The starting design is a 94-residue minibinder that lays two strands against a loop of the cobalamin biosynthesis protein CbiX from Myxococcales, while its own loops reach the surrounding helices. All structures and shifts in binding here are computed, with no measurement to confirm them.

Target: MADRCPNTSGMDRAVLLVGHGGVPKDLPKSWLSELRRLESERRARGSSEAGTRELELDRKIRNFPRTDATDPYRAGILAIAQKLEPLLNGRRLAIAYNEFCSPSIHDAVRALVSEGVRHVTVVPTMITPGGSHSEIEIPEALAELREELSVELRYAWPFDVAAVAGFLAAHVSERSRTTP

Starting design: GEYIEDGYKLLYTPQGFGWAQLAVYNPDEKYIVSDNFPEGDVAKVKDFLNELINDRDSFLLDDVSDDEYEDLKDFLKDFYEEYLKQDDLDFRRR

Co-folded model of the target and the binder:
Amino acid sequence: MADRCPNTSGMDRAVLLVGHGGVPKDLPKSWLSELRRLESERRARGSSEAGTRELELDRKIRNFPRTDATDPYRAGILAIAQKLEPLLNGRRLAIAYNEFCSPSIHDAVRALVSEGVRHVTVVPTMITPGGSHSEIEIPEALAELREELSVELRYAWPFDVAAVAGFLAAHVSERSRTTP
Amino acid sequence: GEYIEDGYKLLYTPQGFGWAQLAVYNPDEKYIVSDNFPEGDVAKVKDFLNELINDRDSFLLDDVSDDEYEDLKDFLKDFYEEYLKQDDLDFRRR
């Protein structure tokens, strides 16, 4: 009846931009030191499961308040996202971080699904092949979420290296331009 | 939004791309606790405040004495009664 009028292409579709995540400059140093110590001890034990304190510290760090001055990485991701969103042909844009910053990949996808999204294309900002976040941690998070949720998760990785090189070359030319 | 009582401050601010943050500061403007929520998700904000009031240890509240925690609880309960009980996240500073 009104299905055509209120239903627009891409309303159930989203893009998830995944950044590395940064530590804000004003984070209490003891929190990061303790988290790193607990991670190191867990790794030395060969355990795959983080303890309660490690999980709580991770939550505290991710949720710590940020400004553009204290977390310029987050500011940079948001600036990119602002320019990307209008280019997505009506698809919703969401952001997640691999570590240190909120939301996590899991929280971001859960929120999208709870809002009716059923198709998510996940793209990292780390464009260089071979990094552990892009090759291991993101695929693992997506596998867990596929088991947890009824959602199609497509991983837009790796980037086309030739296309990346073309972008970089054009950028170099623009920055090097001088009046003849 | 900003809510201030007895020097305590609660900020609820958009973070962009569908998320908002709630952060609480003491009368010396020192950070106490914060969390991030899908924008407008009153239920998750209520759950966060109820957990904070009822389970101090799960939040690792650095440098918060027993007396300060009691003051914090009173502050959070007043905010809850004034705004959250009515599902209001669009509150304004008075």

In the middle, binder Gln21, Ser34, Asp35 and Asn36 hydrogen-bond to target Asn63, and binder Tyr31 rests against target Trp31, Phe64 and Pro65. Binder Phe17 sits between a target helix (Leu78, Ala81, Gln82, Glu85) and strand (Leu93, Ile95), while binder Trp19 covers target Pro103, Asp107 and Ala111. The binder loop carrying Phe59, Leu60 and Asp62 follows the target helix from Glu56 to Lys60. Each mutant is built on the template, the best design so far.

The first mutant changes binder Ser34 to Thr, Leu60 to Asn and Asp62 to Glu. Ser34 bonds to the target's Asn63 backbone, Leu60 lies on its Glu56, Leu57 and Lys60, and Asp62 pairs with that lysine. Computed binding goes down sharply. Thr34 keeps the serine's contacts, but Asn60 reaches only Glu56 and Glu62 has no steady partner, so the loop probably accounts for the loss.

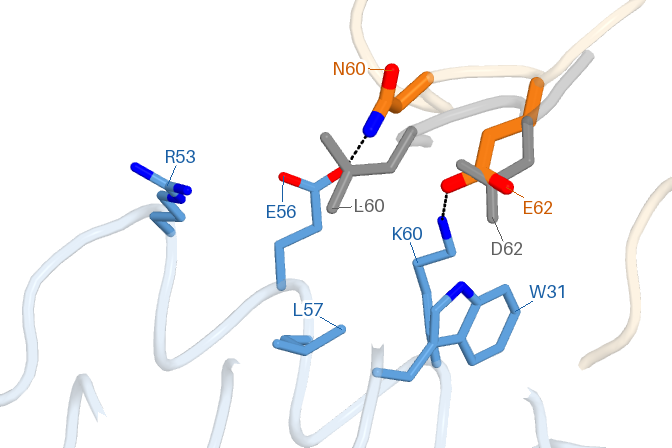
Leu60 to Asn and Asp62 to Glu near target Glu56, Leu57 and Lys60, with old side chains gray, new ones orange and target residues blue. Only one of the repeated predictions is pictured each time, with dashes for its possible hydrogen bonds; the description keeps to bonds found in a majority of the models.

Next, binder Phe17 goes to Met, Tyr25 to Leu and Leu60 to Phe. Phe17 fills its pocket, Tyr25 grazes target Pro65, and Leu60 leans on the helix. This mutant is predicted to bind worse. Met17 retains only target Ala81, Leu93 and Ile95, Leu25 loses touch, and Phe60 keeps just a backbone hydrogen bond. Thinner packing at several sites is the likely cost.

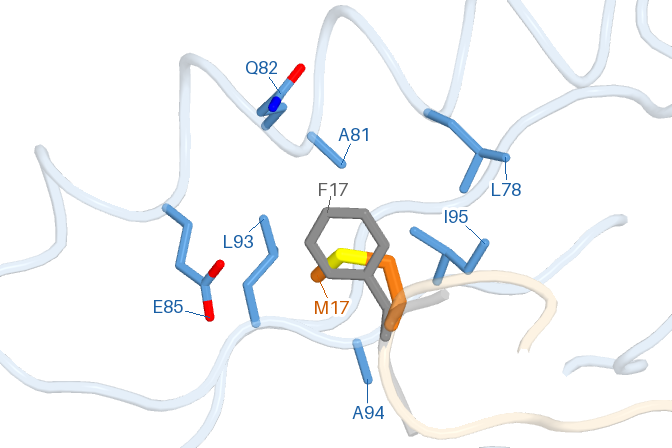
Phe17 to Met among target Leu78, Ala81, Leu93 and Ile95.

Changing binder Phe17 to Ser, Asp35 to Gln and Asn36 to Tyr involves the pocket residue and two partners of target Asn63, of which Asp35 also pairs with target Arg59. The result is far inferior by the score. The binder cannot be placed reliably, so there are no contacts to read, although a small polar serine would hardly replace a phenyl ring.

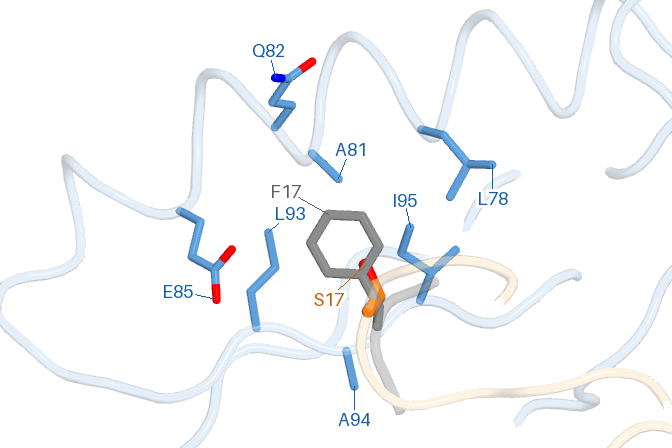
Phe17 to Ser, with target Leu78, Ala81, Leu93 and Ile95.

On the binder's strands, Gln21 goes to Asp, Ala23 to Val and Asn36 to Arg. Gln21 and Asn36 bond to target Asn63, and Ala23 brushes target Pro65. Together the changes are predicted to destabilize the complex greatly. Val23 meets Pro65, Asp21 pairs with target Arg74, and Arg36 bonds to target Ser102, but both bonds to Asn63 disappear. Arg36 also brings its positive charge close to Arg74, plausibly adding repulsion.

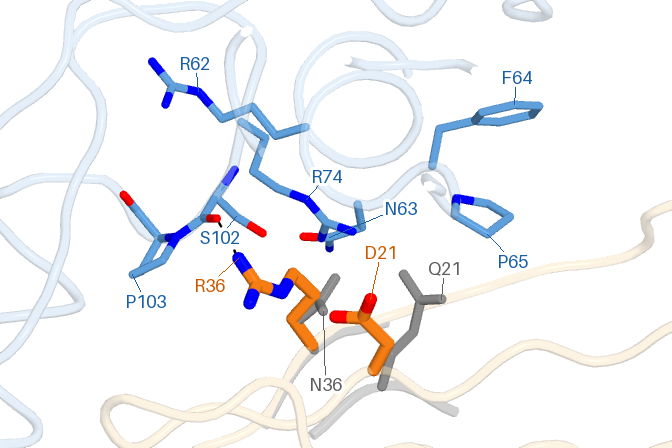
Asn36 to Arg and Gln21 to Asp around target Asn63, Arg74 and Ser102.

Another mutant takes binder Phe17 to Ile, Ser58 to Pro and Asp62 to Ser. Phe17 spans the pocket, Ser58 skims target Glu56, and Asp62 forms a salt bridge with target Lys60. Predicted binding is much worse. Ile17 reaches only target Ala81, Ala94 and Ile95, Pro58 makes no steady contact, and Ser62 offers Lys60 an uncharged hydrogen bond. An underfilled pocket and a rearranged loop may both contribute.

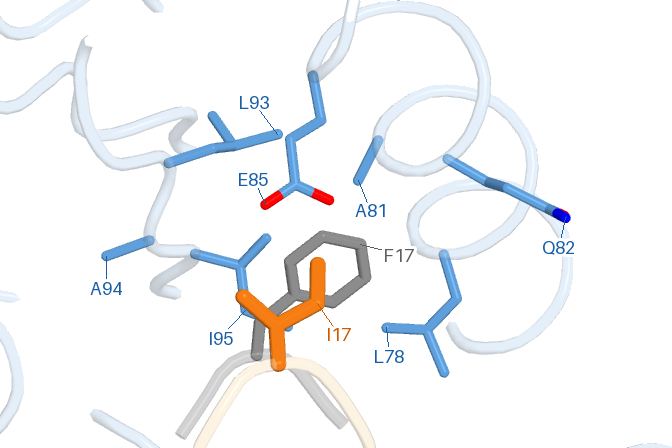
Phe17 to Ile beside target Ala81, Ala94 and Ile95.

Binder Gln15 then goes to Asp, Asn36 to Ser and Phe59 to Tyr. On the target, Gln15 bonds to Arg74, Asn36 meets Asn63 and Ser102, and Phe59 lies against Arg59. Computed binding goes up, and this mutant becomes the template. Ser36 keeps the Asn63 bond, while Asp15 and Tyr59 touch only lightly. Binder Gln21 switches to the backbone of target Arg66, and binder Ala23 settles on target Pro65, though the salt bridge to Arg59 is lost. The strands may be better seated, but no single change can take the credit.

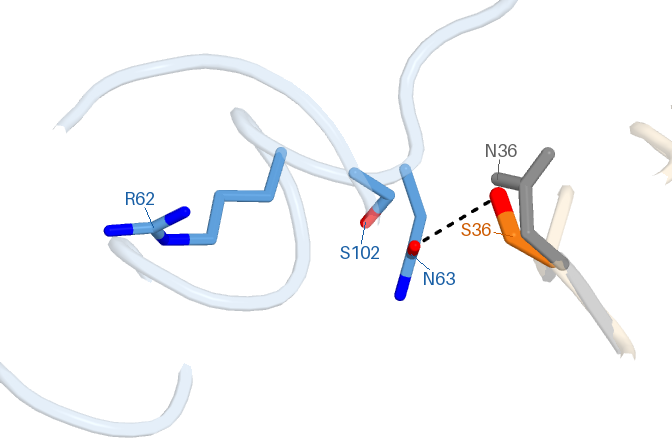
Asn36 to Ser near target Arg62, Asn63 and Ser102.

Binder Asp35, which still bonds to target Asn63, is now changed to Asn on its own. Computed binding is essentially unchanged, and the template stays. The amide makes the same bond, suggesting that the charge is dispensable here.

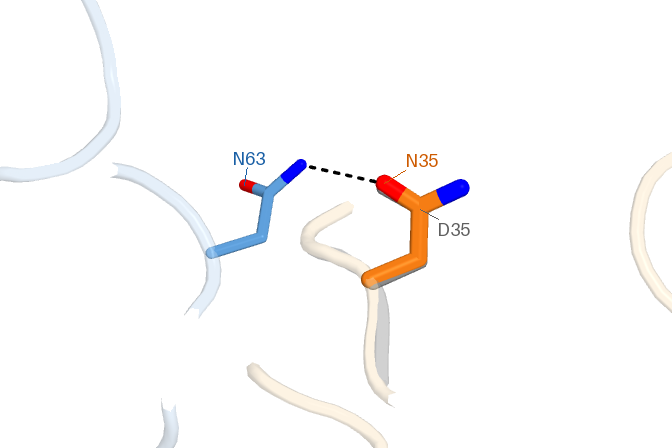
Asp35 to Asn beside target Asn63.

The same Asp35 to Asn change is then combined with binder Phe17 to Trp and Tyr25 to Phe, at residues touching target Asn63, the pocket and target Pro65 respectively. By the score, this mutant is inferior. Phe25 gains packing against Pro65, but Trp17 loses target Leu78 and Asn35 slips out of its hydrogen bond. The larger indole may shift the binder, although its effect is not isolated.

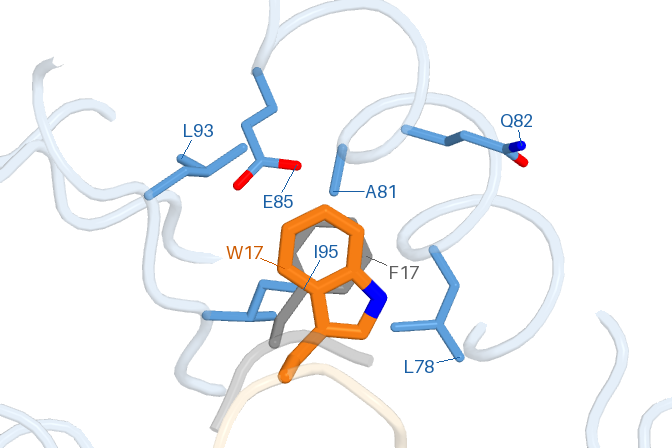
Phe17 to Trp among target Leu78, Gln82, Glu85 and Ile95.

Next come binder Asp15 to Arg, Phe17 to Ile and Leu60 to His. Asp15 grazes target Arg74 and Leu78, Phe17 occupies the pocket, and Leu60 contacts target Glu56 and Lys60. The mutant is predicted to bind far worse, and no trustworthy arrangement of the complex emerges. Removing the ring while placing a positive charge near Arg74 is a possible cause.

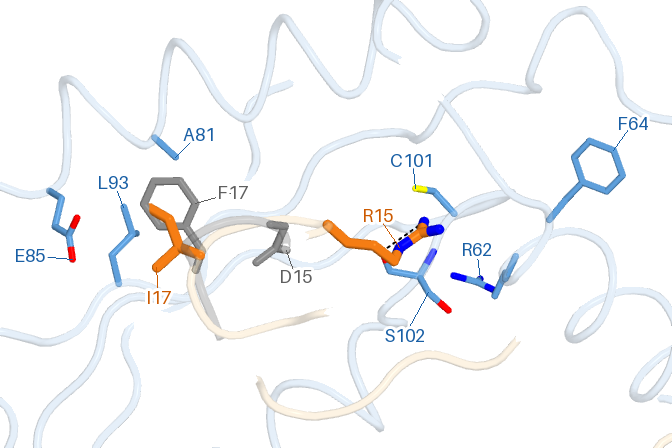
Phe17 to Ile and Asp15 to Arg, with target Phe64, Ala81, Glu85 and Leu93.

Binder Pro38, a strand residue resting on target Ala111, is changed to Ala. This is predicted to stabilize the complex, and Ala38 joins the template. It only brushes target Ala111 and Glu115, but binder Trp19 trades Ala111 for target Ser102, and binder Asp15 closes on target Leu78. Removing the rigid proline ring probably lets these residues settle.

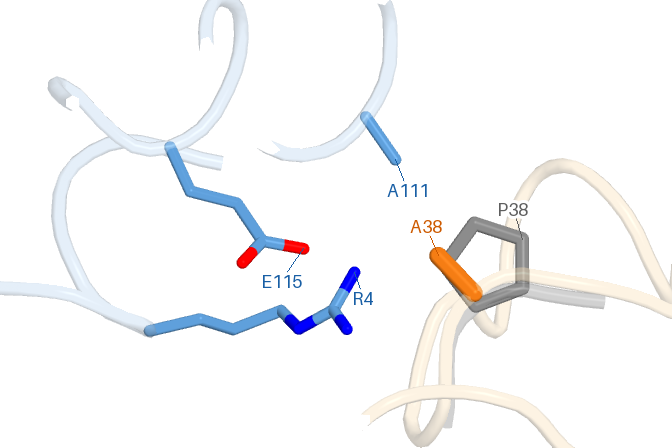
Pro38 to Ala near target Ala111 and Glu115.

The following mutant changes binder Glu5 to Leu, Asp15 to Glu and Tyr59 to Asp. Glu5 has no steady partner, Asp15 lies on target Leu78, and Tyr59 skims target Lys60. Computed binding falls steeply. Glu15 gains a salt bridge to target Arg74, yet binder Trp19, Gln21 and Ala23 each lose a contact. Asp59 also sits against target Glu56, where like charges may repel.

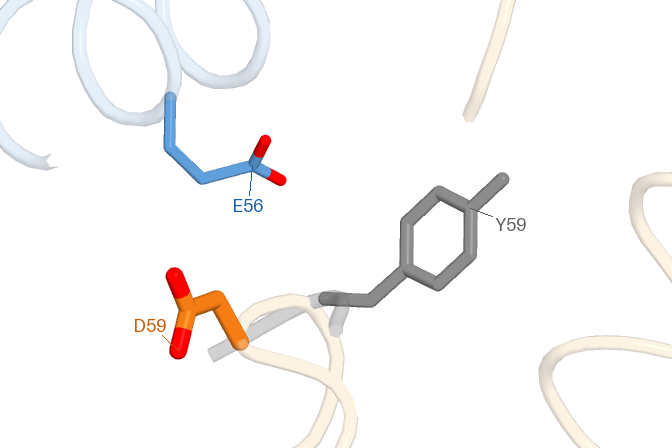
Tyr59 to Asp beside target Glu56, with the old binder laid onto the new pose.

Binder Ile32 now goes to Val, Asp35 to Asn and Asp55 to Asn. Of these, only Asp35 steadily touches the target, at Asn63. The mutant is superior by the score, and all three changes carry forward. Asn35 keeps the bond, Val32 and Asn55 remain off the interface, and binder Tyr59 now lies against target Glu56 and Lys60. Since Asn35 alone was neutral earlier, the other two may act indirectly, but their contacts do not explain the gain.

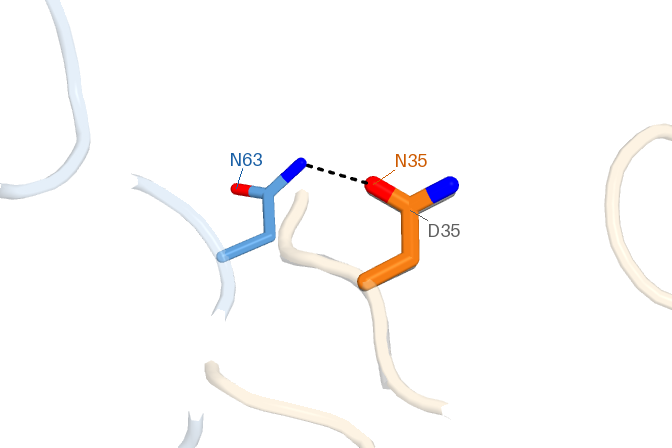
Asp35 to Asn, with target Asn63.

Binder Leu60, by now only glancing off target Lys60, is changed to Ile. The swap is predicted to destabilize the complex. Ile60 also touches lightly, but neighbouring Tyr59 loses its packing and its backbone hydrogen bond to Lys60. Branching close to the backbone probably alters the shape of the loop.

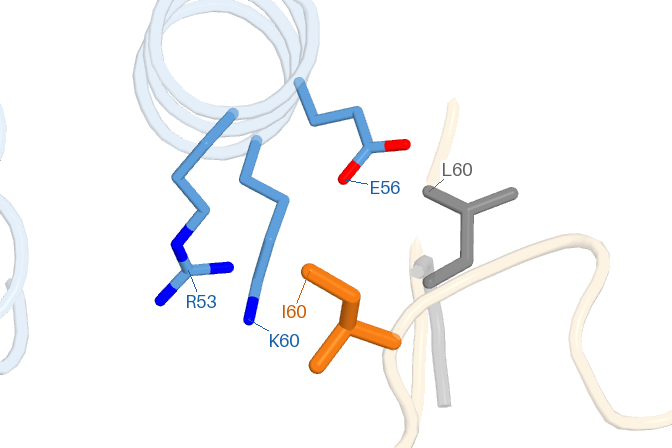
Leu60 to Ile near target Arg53, Glu56 and Lys60.

Then binder Ala23 goes to Leu, Ser36 to Pro and Tyr59 to Ala. On the target, Ala23 meets Pro65, Ser36 bonds to Asn63 and Ser102, and Tyr59 covers Glu56 and Lys60. This mutant is predicted to bind much worse. Leu23 still reaches Pro65, but Pro36, lacking a hydroxyl and an amide hydrogen, makes neither bond, and Ala59 disengages. Binder Gln21 also loses target Pro65 and Arg66, so the damage is probably shared.

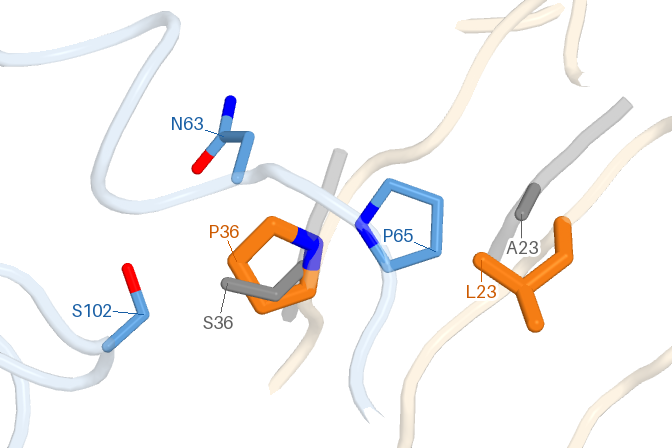
Ser36 to Pro and Ala23 to Leu around target Asn63, Pro65 and Ser102.

Binder Ala23 to Leu is also tried with Phe17 to Tyr and Tyr59 to Lys, replacing residues that lie on target Pro65, in the pocket, and across target Glu56 and Lys60. Computed binding goes down a long way. Tyr17 keeps most pocket contacts and bonds to the backbone of target Gln82, while Lys59 scarcely reaches Glu56. Binder Gln21 again leaves Pro65, hinting that Leu23 crowds it, and the lost packing at position 59 may add to that.

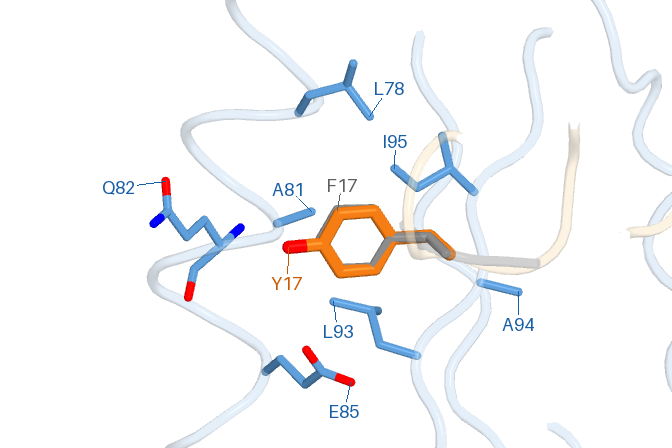
Phe17 to Tyr among target Leu78, Gln82, Leu93 and Ile95.

The best design therefore carries Gln15 to Asp, Ile32 to Val, Asp35 to Asn, Asn36 to Ser, Pro38 to Ala, Asp55 to Asn and Phe59 to Tyr. It is predicted to bind far better than the start, with a confidently modelled interface.

Final design: GEYIEDGYKLLYTPDGFGWAQLAVYNPDEKYVVSNSFAEGDVAKVKDFLNELINNRDSYLLDDVSDDEYEDLKDFLKDFYEEYLKQDDLDFRRR

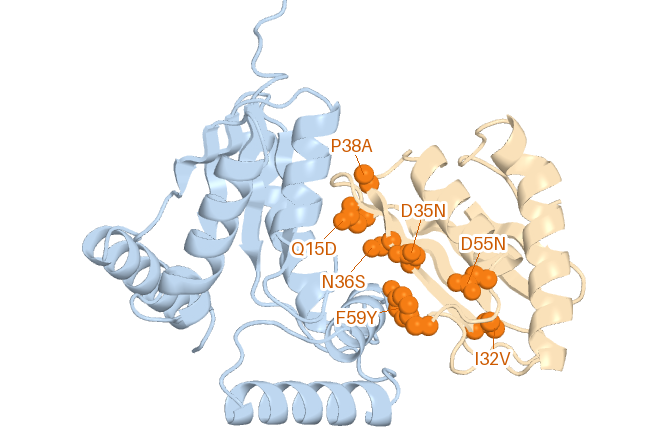
The final complex, with the target pale blue, the binder pale orange and side chains that differ from the start as orange spheres.

Against this target, the predictions favor Phe at binder position 17, where its flat ring spans a largely hydrophobic pocket. Every mutant replacing it scores worse, though always with other changes present. Binder Trp19 and Tyr31 supply further aromatic packing and remain untested. The target loop from Asn63 to Arg66 appears to suit compact hydrogen-bonding residues, namely binder Ser34, Asn or Asp at 35 and Ser36, supported by Gln21 and a small Ala23. At binder position 38, Ala is preferred to Pro.

Along the target's charged helix, the favored binder loop has Tyr59 for packing, Leu rather than Ile at 60, and Asp62, which ends up paired with target Arg53. The predictions argue against positive charge near target Arg74, bulky residues or proline at binder position 36, and small or charged residues at binder position 59, although these lessons come from combined changes. They also suggest that a new salt bridge is a poor trade for the central hydrogen bonds and packing.